Q: How can a small protein grip a surface of strands and loops, where oily side chains lie among charged ones and every polar group it buries must give up water? The target is a MORN variant repeat protein from Shewanella, possibly just one domain of it.

Target sequence: MRLKWTIKRDREVVYTGTLKSMQLFTGMASLKETNGGLYGEGECINGVKVGPWCHYYKNGQKMSQMRFDADGLTHGESLLYHDNGVLWSRKMFDHGKLIELSQSFYDSGALESETHYDQKGRAKSIKEYFPSGELRHTMEFELGKLKHEQYYTL

Starting minibinder, 87 residues: SFFAGSDEERQEFIDLLQEIIEEGKAADSYKALLQILKDNNIEVYATEGGKMYTFEEYIKYLGGVTDRQAFNLLIEVLEAIVLDLQQ

Here is the predicted structure of the unmutated complex.
């Protein structure tokens, strides 16, 4: 269930599925670019990423830090970084489902957006901000349907 | 799993994949296998962490994967899909 494969023929999807019969890697992995640069590292069990994982830009700076549960679903905190080292995105997952709060940030470090989720991983509210920190846009949802929306100006 | 088509179309697709696998093994080259897929208008995608990658993008995402390893993985994926379809 961890990895899904899709085949398109003539640009049309003709197959999707998971591949239970594959013999896959188990152990600590160091993922490297074709030029030998470290791209990622973490643990795999039967080809599935599990536990903590890090990925890196070509310049060696951290691109992402995330965790996977035993089934290979994202679980816990997921962090992505701009290539200047500033946090870009923070998300929280419960066995593959977005929960609590997601945040994104401008490369200045200023908050760009926040999303709060309901129990089914649907957005309840989204707030977006100008780089200056003032509110730019708000959306409120009930059961995944937009109910209120407002734009603001500086 | 899901296949879009009739039982006859499924068998024709299985036969096509088997021909691609045989040609790819004979060529014994990742680049050749990619070209064989392209010549047959077949695109292979992997979805992980909610993001969909072409097979080439997925290999780059994994990083540190030699052409030999990529070839072996792509053959294994195609063979596994054939087995899945043959249920």
């Amino acid at each position: 269930m961890r990895l899904k494969w899709t085949i398109k023929r003539d640009r049309e999807v003709v197959y999707t599925g998971t591949l239970k019969s594959m013999q896959l890697f188990t152990g600590m992995a160091s993922l490297k670019e074709t030029n030998g640069g470290l791209y990622g590292e973490g643990e795999c069990i039967n080809g599935v990423k599990v536990g903590p994982w890090c990925h890196y830009y070509k310049n060696g700076q951290k691109m992402s830090q995330m965790r996977f549960d035993a089934d290979g679903l994202t679980h816990g905190e997921s962090l992505l970084y701009h290539d200047n080292g500033v946090l870009w995105s923070r998300k929280m997952f419960d066995h593959g489902k977005l929960i609590e709060l997601s945040q994104s940030f401008y490369d200045s470090g200023a908050l760009e957006s926040e999303t709060h989720y309901d129990q089914k991983g649907r957005a309840k509210s989204i707030k977006e901000y100008f780089p200056s920190g003032e509110l730019r846009h708000t959306m409120e949802f009930e059961l995944g349907k937009l109910k209120h929306e407002q734009y603001y100006t500086l | 799993s899901f296949f879009a088509g009739s039982d006859e179309e499924r068998q024709e697709f299985i036969d096509l994949l088997q021909e691609i696998i045989e040609e790819g093994k004979a060529a014994d080259s990742y680049k050749a296998l990619l070209q064989i897929l392209k010549d047959n208008n077949i695109e292979v995608y992997a979805t992980e962490g909610g993001k969909m990658y072409t097979f080439e993008e997925y290999i780059k995402y994994l990083g540190g994967v030699t052409d030999r390893q990529a070839f072996n993985l792509l053959i294994e994926v195609l063979e596994a899909i054939v087995l899945d379809l043959q249920q």

A: The binder needs to cover nonpolar patches while finding partners for the polar groups. All structures here are computed rather than measured, so every effect on binding is a prediction. Each design is compared with the parent, the best design so far.

Q: What do the binder loop mutations D28->N, G63->I and G64->N do?

A: The starting binder has no reliable placement, so the old residues have no assignable partners. The trio is predicted to be neutral. Removing a charge and replacing flexible glycines leaves the placement uncertain, and the parent stays.

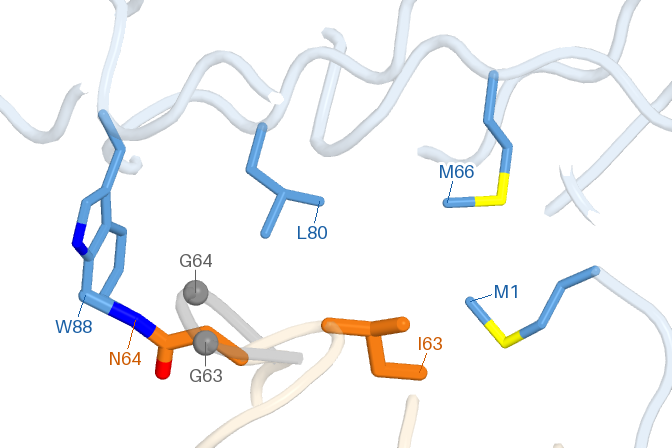
Binder G63->I and G64->N near target M66, L80 and W88, with old side chains gray, new ones orange and target residues blue. Only one of the repeated predictions is pictured each time, with dashes for its possible hydrogen bonds; the description keeps to bonds found in a majority of the models.

Q: And K60->I, Y61->I and L62->V in the binder's third helix?

A: These also start without known partners. Predictions show them as tolerated, with no gain. I61 grazes target L3, while I60 and V62 find nothing lasting, probably too little contact to matter. They are not kept.

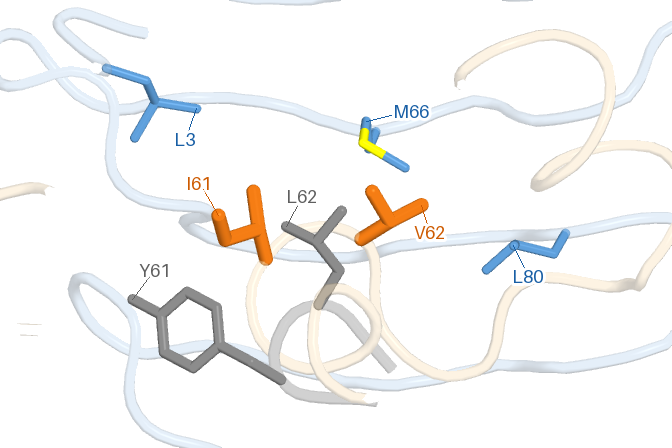
Binder Y61->I and L62->V with target L3, M66 and L80.

Q: What about Y45->F in the binder's second strand?

A: Y45 has no dependable contacts in the parent. Removing its hydroxyl is predicted to be neutral. The binder remains unsettled, so this says little about the position, and tyrosine stays.

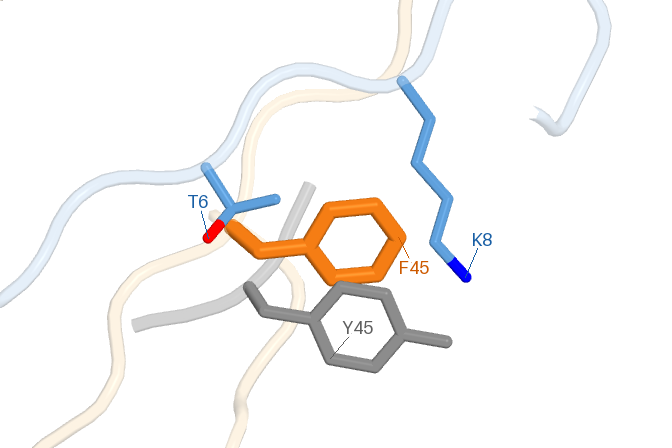
Binder Y45->F with target T6 and K8.

Q: How does R68->H in the binder's fourth helix fare?

A: R68 likewise has no defined partner. Histidine is predicted to be tolerated, without benefit. The pose is still uncertain and the parent unchanged.

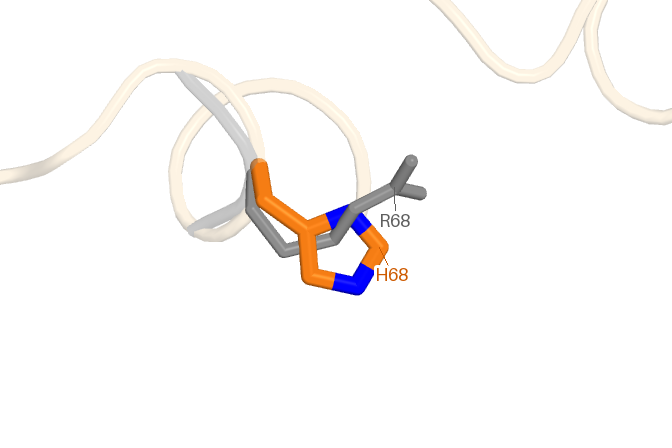
Binder R68->H, with no target residue close enough to draw.

Q: What comes of G49->D in a binder loop?

A: No contact can be assigned to the glycine. This mutation is predicted to be advantageous, and the design becomes the parent. D49 brushes target R2. Attraction between opposite charges may help, as may a less flexible loop, but so light a touch does not establish the cause.

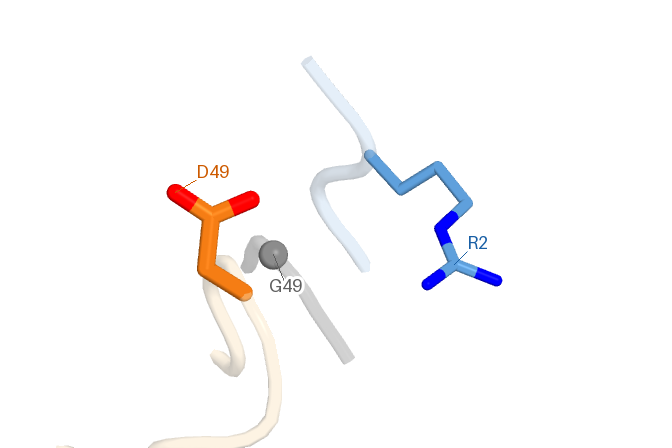
Binder G49->D with target R2.

Q: What happens with binder F3->H, F13->R and L16->V together?

A: F3, in the first strand, rests against target V14. In the first helix, F13 lies against target I7, R9 and V14, and L16 skims R9. The combination is predicted to be damaging and is discarded. The binder loses its reliable placement. Polar replacements plausibly suit the nonpolar I7 and V14 poorly, and arginine may repel R9, but no single mutation can be blamed.

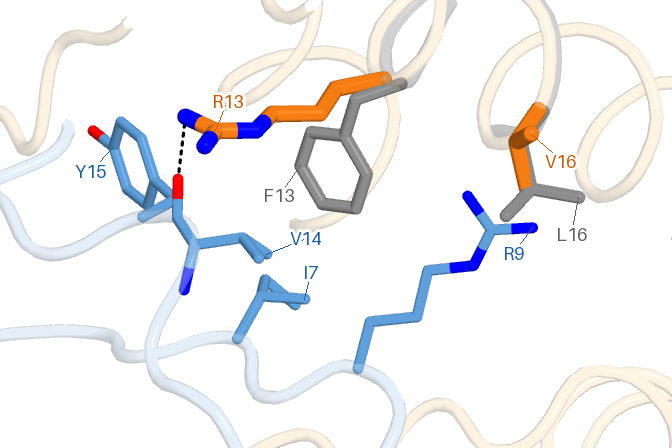
Binder F13->R and L16->V with target I7, R9, V14 and Y15.

Q: And Q69->Y in the binder's fourth helix?

A: Q69 only grazes target F25 and T26. The predicted effect is neutral. In a shifted pose, the tyrosine meets target H55, M63 and M66, and binder T66 reaches M63. However, binder Y61 and L62 lose backbone hydrogen bonds to target K32 and S30, and L62 leaves target F25. Gains and losses may cancel, and Q69 stays.

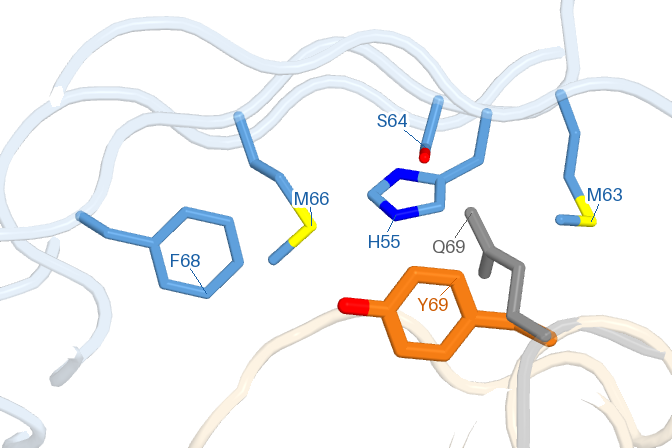
Binder Q69->Y with target H55, M63, S64, M66 and F68.

Q: What does R68->H do in the parent that carries D49?

A: Binder R68 makes no lasting target contact here. This time the mutation is predicted to be advantageous, and it is carried forward. H68 has no steady partner either, so contacts do not explain the gain. The same mutation can fare differently in different parents.

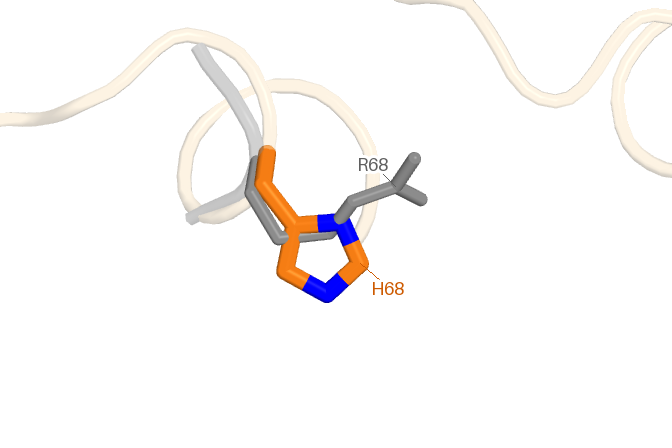
Binder R68->H, with no target residue within drawing range.

Q: How about F2->N in the binder's first strand?

A: F2 forms a backbone hydrogen bond with target T16. Asparagine is predicted to be tolerated, though it is not adopted. It keeps that bond, which needs no particular side chain, and lies against target Y15 and T16. Meanwhile binder S1 and E48 lose touch with target Y15 and L3, perhaps offsetting the new packing.

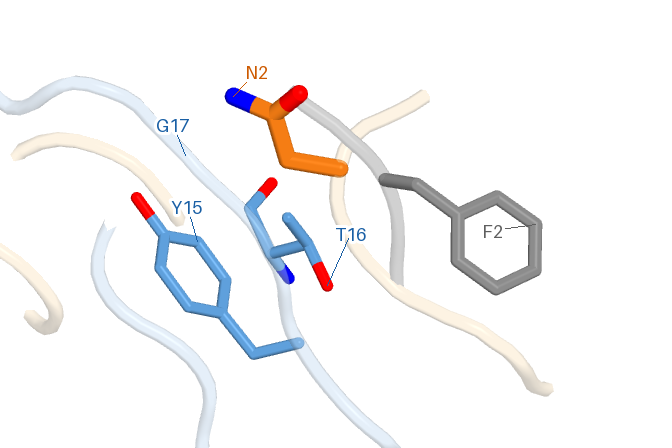
Binder F2->N with target Y15, T16 and G17.

Q: What follows from L83->E in the binder's fourth helix?

A: L83 has no consistent target partner in this parent. The mutation is predicted to be damaging, so leucine stays. Glutamate finds no partner either, leaving the loss unexplained by contacts. One possibility is that a charge is unwelcome where a nonpolar side chain sat.

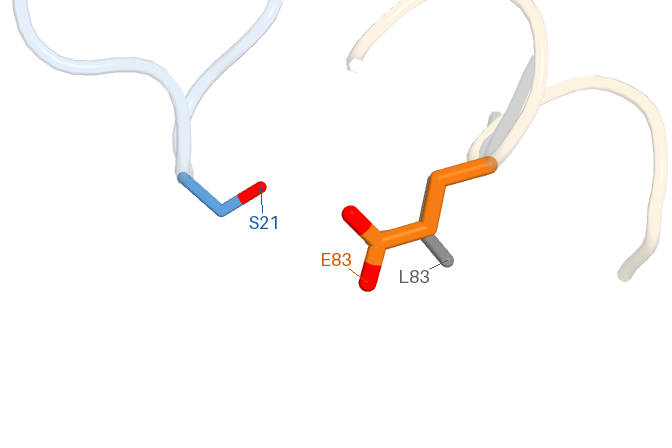
Binder L83->E with target S21.

Q: What about binder K25->I, A26->K and E48->I?

A: K25 and A26, in the first helix, make no sustained target contact, while E48, in the second strand, rests on target L3. Together the mutations are predicted to be strongly advantageous, and all enter the parent.

The pose shifts. I25 sits against target H55 and M63, K26 lies along target Y57, M63 and W88, and I48 lightly touches target R2 and L3. Binder Q11 gains a hydrogen bond with target T34 and binder E22 a salt bridge with target K58, while binder V77 leaves target M22. Isoleucine and lysine's hydrocarbon stem probably suit this methionine and aromatic patch, though this design alone cannot divide the credit.

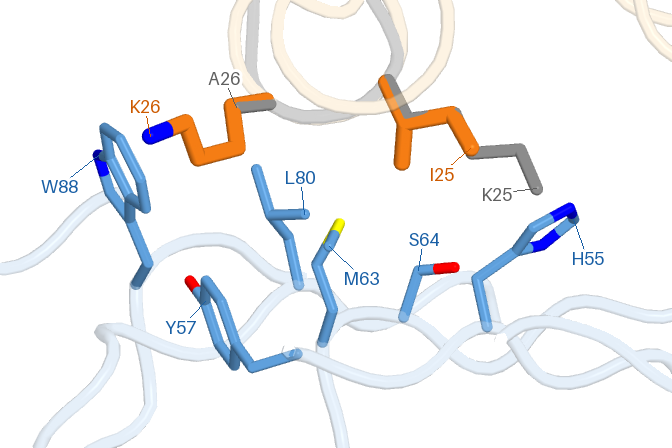
Binder K25->I and A26->K with target H55, Y57, M63, S64, L80 and W88.

Q: And E76->V in the binder's fourth helix?

A: E76 lies against target K49. The swap is predicted to be neutral and is not retained. Valine keeps the contact, suggesting that it depends more on packing than on charge.

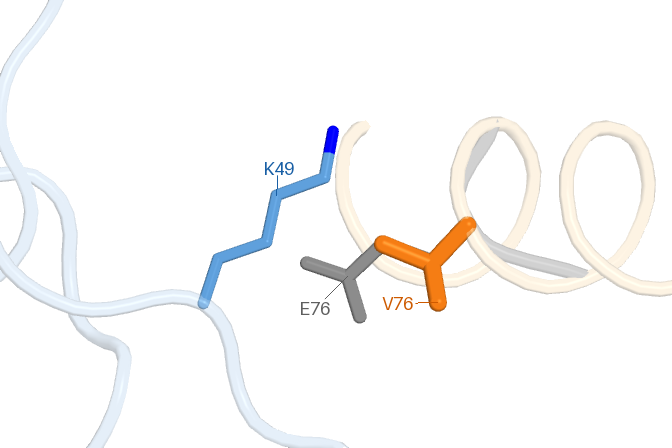
Binder E76->V with target K49.

Q: What does T47->Q do in the binder's second strand?

A: T47 shares a backbone hydrogen bond with target K4. Glutamine is predicted to be tolerated, with no improvement. It preserves the bond and adds packing against K4, so the backbone pairing seems to be what counts. Threonine stays.

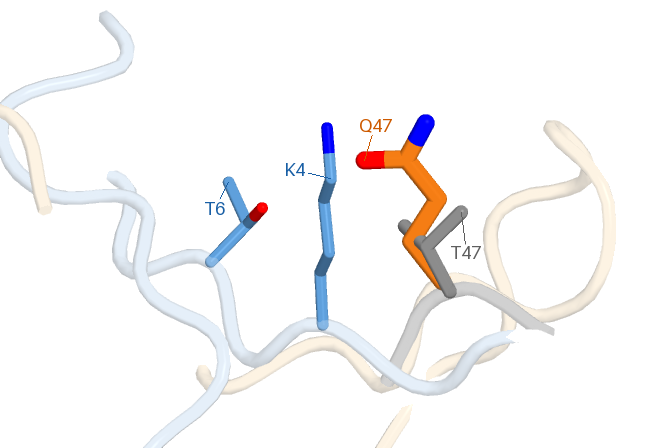
Binder T47->Q with target K4 and T6.

Q: How does I25->K in the binder's first helix turn out?

A: I25 nestles against target H55 and M63. Restoring lysine is predicted to be severely damaging, and isoleucine stays. K25 holds no steady contact, the pose moves, and binder Q11 and E22 lose their links to target T34 and K58. Because only this position changes, the result shows that this parent depends on I25 in the models, probably as a nonpolar anchor for the helix.

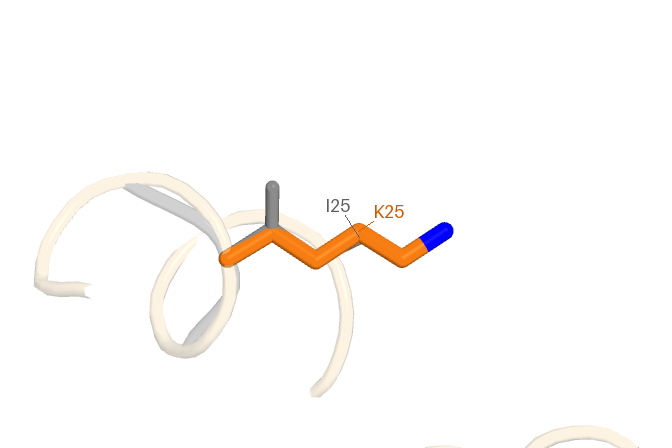
Binder I25->K, with no target residue near enough to show.

Q: And L83->M in the binder's fourth helix?

A: In the current parent, L83 touches target L31. Methionine is predicted to be neutral, so the parent stands. It keeps L31 and also reaches target M22, suggesting that either nonpolar side chain fits.

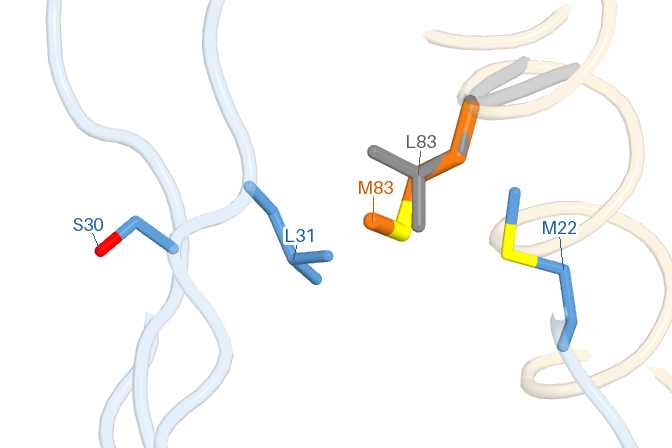
Binder L83->M with target M22, S30 and L31.

Q: Which design is best overall?

A: The one carrying K25->I, A26->K, E48->I, G49->D and R68->H. It is predicted to be far better than the start, with a confidently modelled interface.

Final sequence: SFFAGSDEERQEFIDLLQEIIEEGIKADSYKALLQILKDNNIEVYATIDGKMYTFEEYIKYLGGVTDHQAFNLLIEVLEAIVLDLQQ

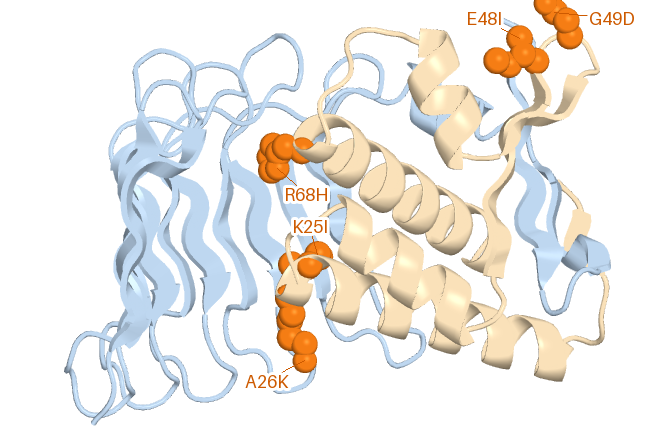
The final complex, with the target pale blue, the binder pale orange and side chains that differ from the start as orange spheres.

Q: What does this target want from a binder?

A: The predictions favor strand pairing backed by nonpolar packing. Binder F2 and A4 make backbone hydrogen bonds with target T16 and V14, and binder E43, Y45 and T47 do so with target K8, T6 and K4. Binder F3 and F13 cover target V14, binder V44, F55, Y58 and V77 gather around target W5, and binder I81 meets target I7, Y15 and L19.

The best-supported side-chain preference is a nonpolar residue at binder position 25, against target H55 and M63, with binder K26 alongside reaching target Y57 and W88. Polar pairs complete the modelled interface, though their individual worth is untested: binder E22, D28 and E79 form salt bridges with target K58, K91 and K49, and binder Q11 and H68 hydrogen-bond to target T34 and T74.

The predictions allow some variation at binder positions 2, 47 and 76, and either leucine or methionine at 83. They disfavor lysine at 25, glutamate at 83 in the parent where it appears, and the combined replacement of F3, F13 and L16 with histidine, arginine and valine.